User: The target is large ribosomal subunit protein bL21.

Target sequence: MYAVVISGGKQYRVEEDQVLDVELVGEEGSSVDLVPVMLVDGKTVLATPSELQDVEVKAEILGRKKGKKINGFTYKNKSNQRRRWGHRQNYNEIKITQISRKS

Starting minibinder sequence: DDDDEELFLSSEEYVRLIRRVLERLLKRRLAKAGSGAAKAKVRRKYRKALSIARSVADNFPETIIEKETLEEEAFDLFEAVQ

Backbone model:
């Protein structure tokens, strides 16, 4: 089972107990709810708002990372590339503690 | 240092790229289908997967997504729908 969540405009594919780096979402030691846009559970896919309203994705913020370079080849726009290039980005390291759904 | 390609997509572009992956899957699965009923099922899966992708895209005007994640979403949509 995995979910796709959107945070800071970016989609992340996540599984329970996974640790990943995301754009800042909160303070170290806090818990956050991530917004699902899709849940894939074996042969079941939930992707409509009514289906997803019962889906919870919870994460614990493990810490903050600084200085990670953003290298993006944007799909279309070379001029926007520089806006992200050359700036240090702050990230949170998070652990996915729960992906659940109501039946 | 950054190996992953991030795509900055409108919702329309997101659906379009998902559709490209689904069309490749459709072509491969139709070639392997041994009956008209099996082909009809494959076409139904394609249409349903694309409809779900449009529903996903309704949740955002634009998105950033890694190319591999987008391709995995399309594949998993196609495999999971009936």
């Amino acid at each position: 089972m995995y979910a796709v969540v959107i945070s800071g405009g970016k989609q992340y594919r996540v599984e329970e107990d996974q640790v990943l780096d995301v754009e800042l979402v909160g303070e170290e030691g806090s818990s956050v709810d991530l917004v699902p846009v899709m849940l894939v559970d074996g042969k079941t896919v939930l992707a409509t708002p009514s289906e997803l309203q019962d889906v919870e994705v919870k994460a614990e913020i493990l810490g903050r990372k600084k200085g990670k370079k953003i290298n993006g080849f944007t799909y279309k726009n070379k001029s926007n590339q520089r806006r992200r290039w050359g700036h240090r980005q702050n990230y949170n390291e998070i652990k996915i503690t729960q992906i659940s759904r109501k039946s | 240092d950054d190996d992953d390609e991030e795509l900055f997509l409108s919702s329309e572009e997101y659906v379009r790229l998902i559709r490209r992956v689904l069309e490749r899957l459709l072509k491969r699965r139709l070639a392997k289908a041994g009956s008209g009923a099996a082909k009809a099922k494959v076409r139904r899966k394609y249409r349903k997967a694309l409809s779900i992708a449009r529903s996903v895209a309704d949740n955002f005007p634009e998105t950033i997504i890694e190319k591999e994640t987008l391709e995995e979403e399309a594949f998993d949509l196609f495999e999971a729908v009936q």

Reply: All structures and binding effects discussed here are computed predictions, not measurements.

User: What does F60I do to the binder?

Reply: F60I is predicted to destabilize the complex. In a binder loop, F60 rests against target I6. Isoleucine keeps that contact and adds target V37, while binder N59 reaches target P49. The added contacts don't compensate, perhaps because a broad aromatic ring fits this hydrophobic patch better. The starting design remains the current lead.

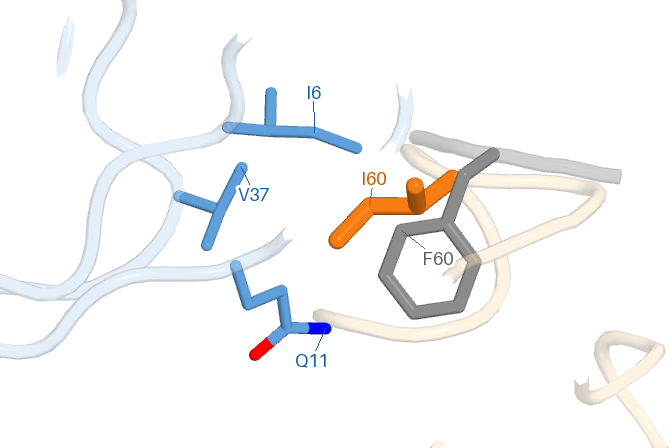
F60I near target I6, Q11 and V37, with the old side chain in gray, the new one in orange and target residues in blue. Only one of the repeated predictions is pictured each time, with dashes for its possible hydrogen bonds; the discussion ignores those that don't recur across predictions.

User: How does D2N compare?

Reply: D2N leaves predicted binding about the same. The loop aspartate only grazes target K69 and N71, and asparagine finds no lasting partner as the pose shifts. This charge seems dispensable, and the substitution isn't kept.

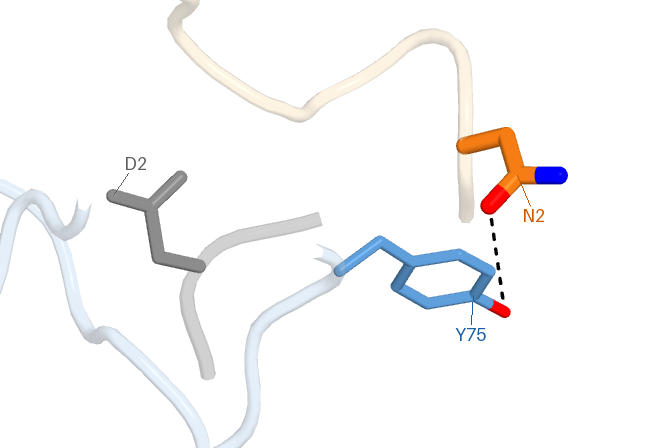
D2N with target Y75, the old binder overlaid on the new pose.

User: What about E6N/E73R?

Reply: This variant is expected to be a far weaker binder, so it is dropped. Binder E6, in the first strand, forms a salt bridge with target K10, and E73, in the third helix, lies against target V4 and M38. With one charge removed and the other reversed, the binder can't be placed reliably. Either substitution could be responsible.

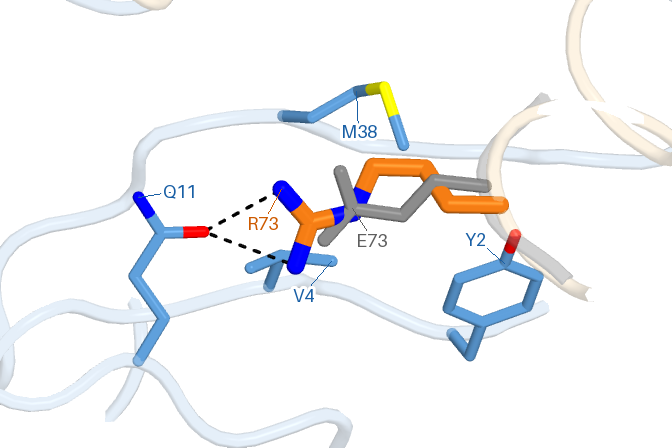
E73R with target Y2, V4, Q11 and M38.

User: And V81E?

Reply: V81E is predicted to stabilize the complex and becomes the current lead. Valine, in the binder's C-terminal loop, has no consistent partner, whereas glutamate lies against target K43 and forms a backbone-to-backbone hydrogen bond with it. Attraction to the lysine may help draw the tail into place. The pose shifts, with binder D76 gaining target V40 and binder L77 losing target V45.

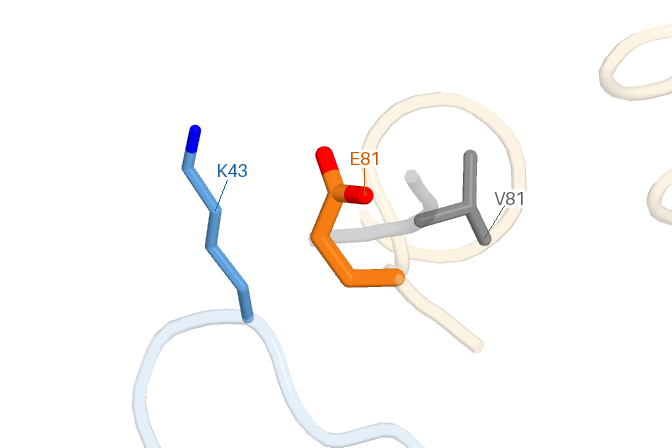
V81E beside target K43.

User: What happens when F8E/E73D is added?

Reply: The pair is predicted to destabilize the complex greatly and isn't kept. Binder F8, in the first strand, only brushes target R84, while binder E73 sits against target V4 and M38. The variant has no dependable pose. Aspartate may be too short for that patch, or losing the aromatic ring may disturb the binder's fold, but the effects can't be separated.

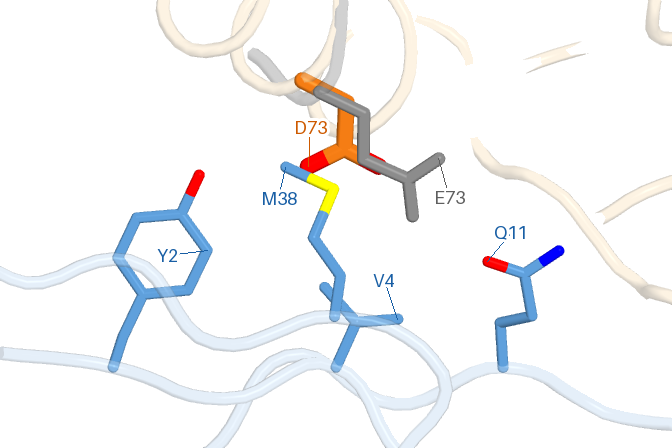
E73D with target Y2, V4, Q11 and M38, the variant overlaid on the earlier pose.

User: How does E13P fare?

Reply: E13P is expected to be a weaker binder, so the current lead stands. Neither residue at this first-helix position holds a target contact, yet the pose shifts. Binder F60 gains target V37, but binder E6 loses its salt bridge to target K10, and binder T63 its hydrogen bond to target Q11. Proline may act indirectly by constraining the backbone.

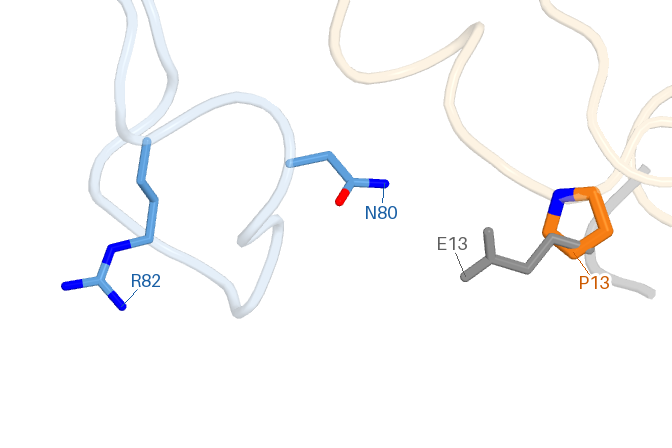
E13P with target N80 and R82.

User: What does E72D/D76P do?

Reply: It is predicted to destabilize the complex and is set aside. Both positions are in the binder's third helix. D72 keeps the salt bridge to target R13, adds packing with target Y2 and R13, and hydrogen-bonds to Y2 through its backbone. Binder T69 meets target V4 in the shifted pose. P76 retains target V40 but loses the aspartate's hydrogen bond and packing with Y2. That loss, or helix strain from proline, may outweigh the gains, though neither substitution is isolated.

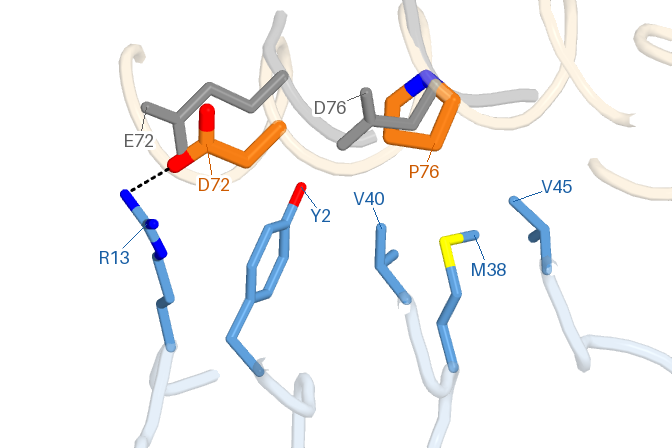
E72D/D76P with target Y2, R13, M38, V40 and V45.

User: And K67A/D76Y?

Reply: A much weaker binder is expected, and the current lead is unchanged. In the third helix, binder K67 has no regular target partner, while D76 hydrogen-bonds to target Y2 and contacts Y2 and V40. No reliable arrangement emerges for the variant. Tyrosine might crowd that site, but removing the lysine could matter too.

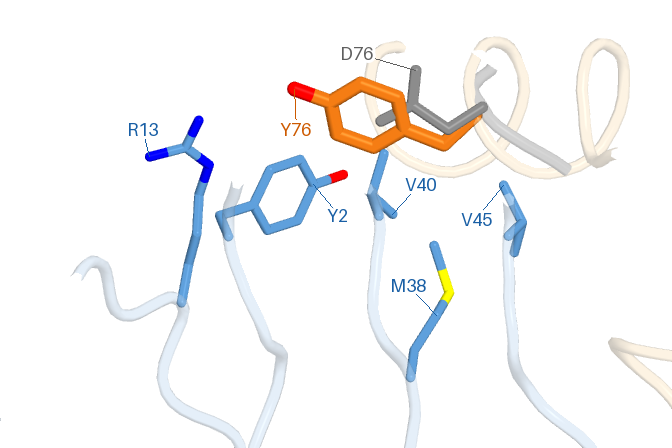
D76Y with target Y2, R13, M38, V40 and V45, the variant overlaid on the earlier pose.

User: What is the effect of I65L?

Reply: I65L is predicted to destabilize the complex severely and is dropped. Binder I65, in the second strand, leans on target Q11, and with leucine the binder's placement becomes uncertain. The two side chains are equal in size, so shape probably matters: isoleucine branches next to the backbone, which favors a strand.

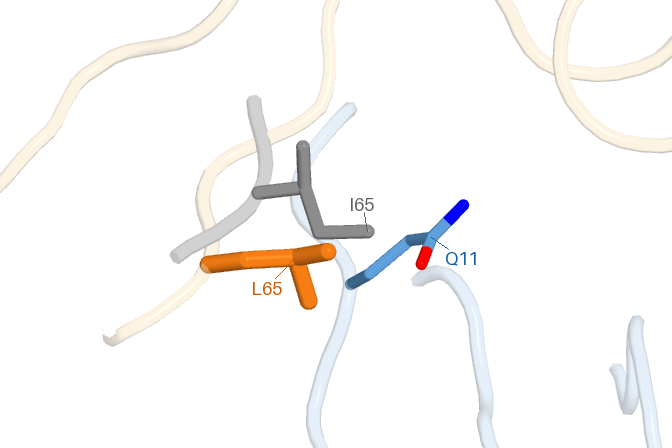
I65L beside target Q11.

User: How about L17I?

Reply: Predicted stability is essentially unchanged with L17I. The pose shifts, but neither side chain at this position in the binder's first helix engages the target consistently. The current lead keeps its leucine.

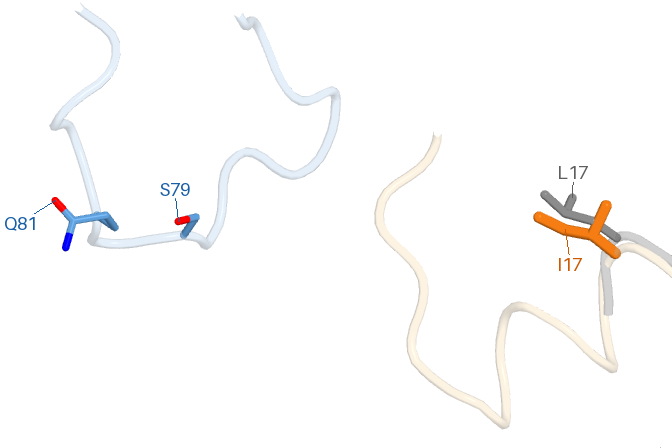
L17I with target S79 and Q81.

User: What does K67L do?

Reply: K67L is expected to be a far weaker binder and isn't adopted. The binder's third-helix lysine has no persistent target contact, yet replacing it leaves no trustworthy pose. The contacts don't explain this, though it cautions against blaming tyrosine alone for the K67A/D76Y result.

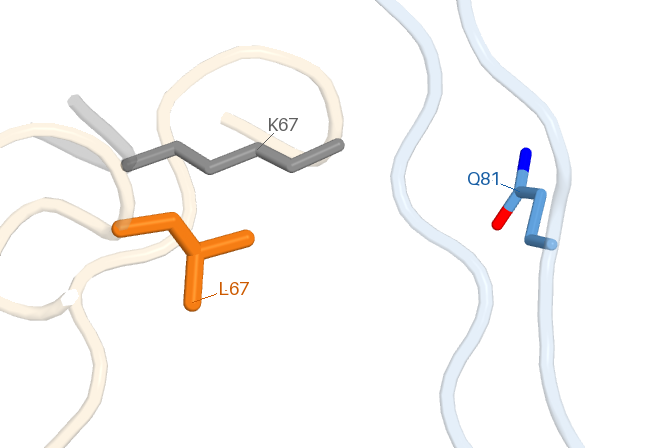
K67L with target Q81.

User: And L17H?

Reply: L17H is expected to bind about as well as the current lead, which stays. Histidine, like leucine, makes no lasting target contact, although binder T63 loses a hydrogen bond to the backbone of target G9. Together with L17I, this suggests a tolerant position.

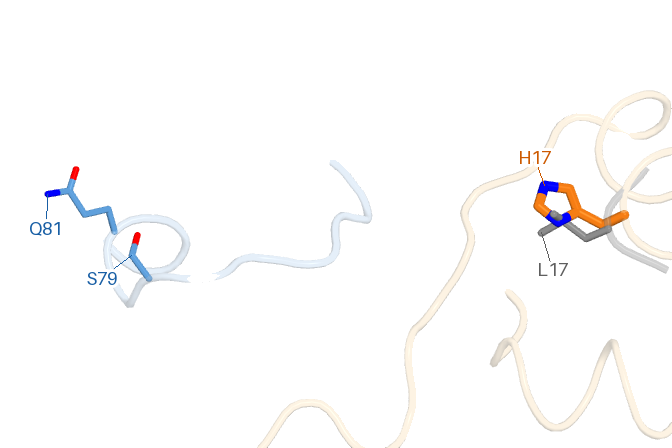
L17H with target S79 and Q81.

User: How does I64T fare?

Reply: I64T is expected to be a stronger binder, and it joins V81E in the current lead. In the binder's second strand, both residues form backbone-to-backbone hydrogen bonds with target G9 and Q11 and rest against target K10. The pose shifts, but these unchanged contacts don't account for the gain. Threonine keeps the strand-favoring branch, and its hydroxyl may suit the surroundings of a lysine better.

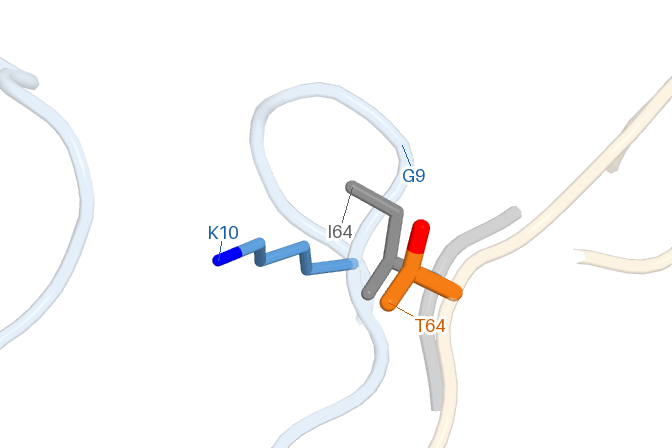
I64T beside target G9 and K10.

User: What about E62L?

Reply: E62L is predicted to destabilize the complex sharply and is discarded. Binder E62, in the second strand, only skims target G9, yet the leucine variant can't be positioned with confidence. So faint a contact explains little, although glutamate may help maintain the strand's local structure.

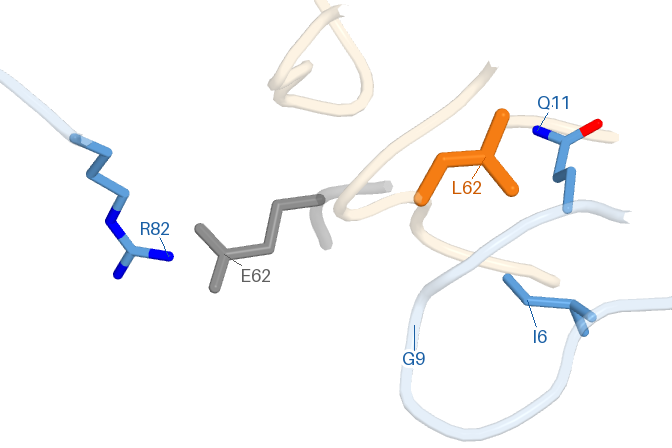
E62L with target I6, G9, Q11 and R82, the variant overlaid on the earlier pose.

User: What happens with L7I?

Reply: A far weaker binder is expected from L7I, so leucine stays. Neither residue in the binder's first strand keeps a target contact, leaving the result unexplained by the interface. Altered packing within the binder is one possibility.

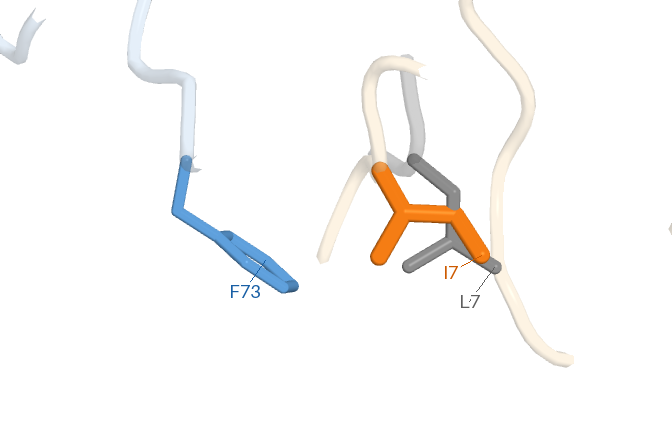
L7I with target F73.

User: And L9W/E62D?

Reply: This pair is predicted to destabilize the complex greatly and isn't carried forward. Binder position 9, in the first strand, still lacks a firm partner, and D62 grazes target G9 as glutamate does. As the pose shifts, binder F60 gains target V35 and V37, while binder T64 adds a hydrogen bond to the G9 backbone but loses its packing with target K10. Either the bulky tryptophan or the shorter acid could be displacing the strands.

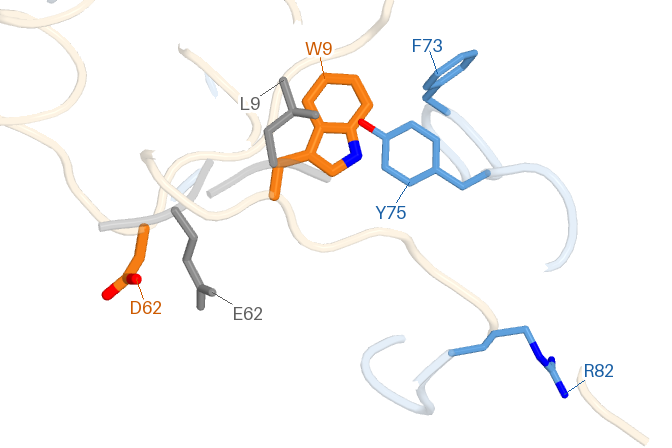
L9W/E62D with target F73, Y75 and R82.

User: What does E81V do?

Reply: E81V is expected to be a much weaker binder, so glutamate is retained. Restoring valine to the binder's tail removes both the backbone hydrogen bond and the packing with target K43. The pose moves, and binder T63 loses its hydrogen bond to the target G9 backbone. This reversal supports the idea that E81 anchors the tail.

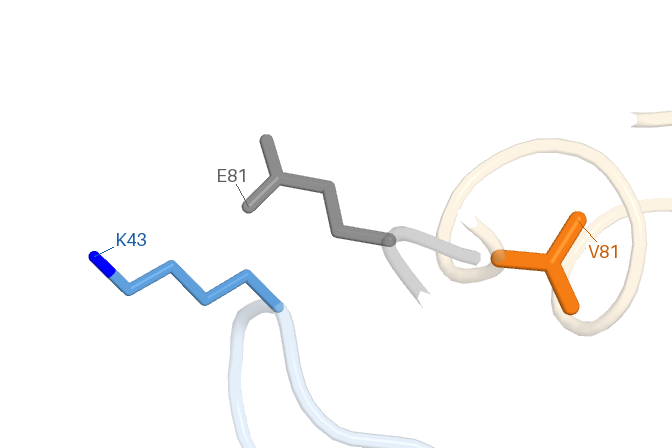
E81V beside target K43.

User: How does T69L/Q82N compare?

Reply: T69L/Q82N is predicted to stabilize the complex, and both substitutions enter the current lead. In the binder's third helix, T69 scarcely reaches target V4 and R13, whereas leucine nestles against target V4, Q11, Y12 and R13, plausibly filling space with its larger nonpolar side chain. At the binder's end, Q82 has no regular partner, but N82 contacts target T44 and hydrogen-bonds to the target V45 backbone. Binder E79 also gains a salt bridge with target K43. Either substitution, or both, may supply the benefit.

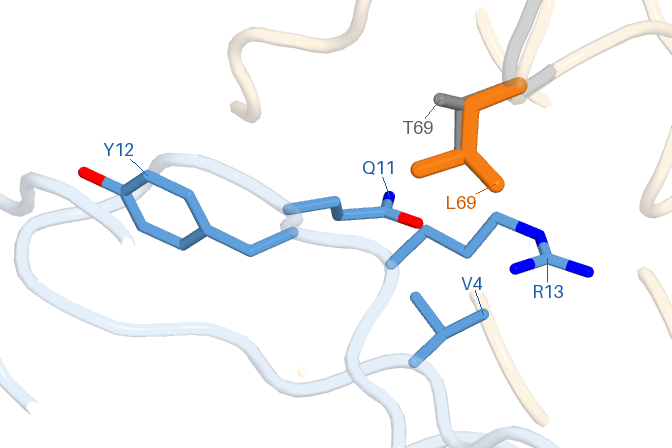
T69L with target V4, Q11, Y12 and R13, the old binder overlaid on the new pose.

User: And E73Q?

Reply: E73Q makes no appreciable difference to predicted binding and isn't kept. Glutamine preserves this third-helix position's packing with target V4 and M38 and adds a hydrogen bond to target Q11. The negative charge therefore seems unnecessary. Length and shape may matter more, though the arginine and aspartate variants each carry a second substitution.

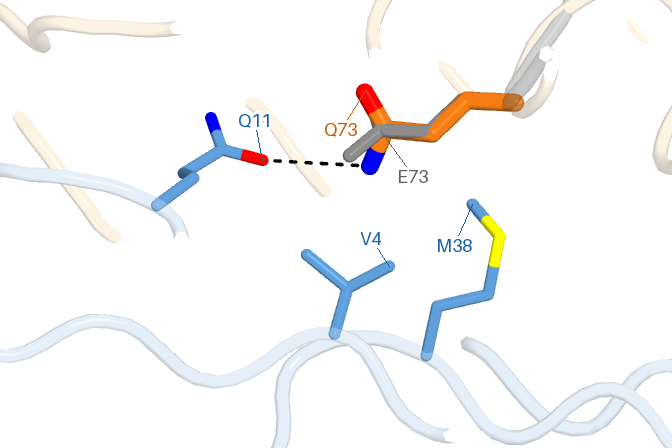
E73Q with target V4, Q11 and M38.

User: Which design is best overall?

Reply: The design carrying I64T/T69L/V81E/Q82N is, and it is expected to be a far stronger binder than the start, with a confidently modelled interface.

Its sequence: DDDDEELFLSSEEYVRLIRRVLERLLKRRLAKAGSGAAKAKVRRKYRKALSIARSVADNFPETTIEKELLEEEAFDLFEAEN

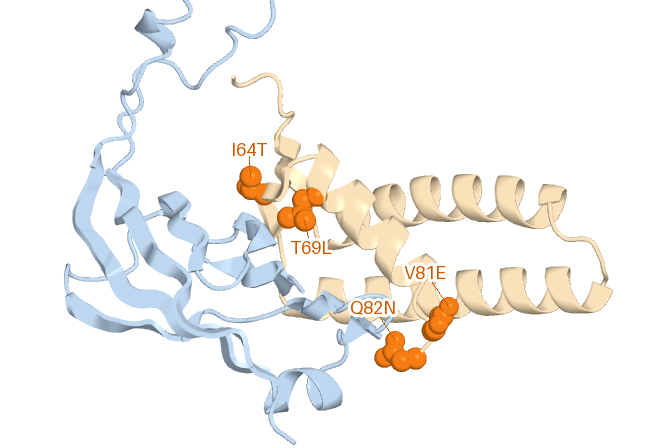
The whole final complex, with the target in pale blue, the binder in pale orange and side chains that differ from the start as orange spheres.

User: What does this target want from a binder?

Reply: The predictions favor a binder strand that pairs with the target backbone at G9 and Q11, using side chains branched near the backbone: threonine at 64 and isoleucine at 65. Around them, binder T63 supplies hydrogen bonds, aromatic F60 covers target I6, and acidic binder E6 meets target K10.

In the binder's third helix, they favor glutamate or glutamine at 73 against target V4 and M38. The best design also has nonpolar L69 against target V4, an acid at 72 for target R13, and an aspartate at 76 to hydrogen-bond with target Y2. In the tail, glutamate at 81 against target K43 has the clearest support, with binder E79 and N82 adding polar contacts. L69 and N82 are supported only as a pair.

The predictions argue against proline at binder position 13, leucine at 62, 65 or 67, and isoleucine at 7 or 60. Proline or tyrosine at 76 and arginine or aspartate at 73 are suspect too, on the evidence of double substitutions. Having little target contact doesn't make a position free to change: binder positions 2 and 17 tolerate the substitutions tried, while 7, 13, 62 and 67 do not.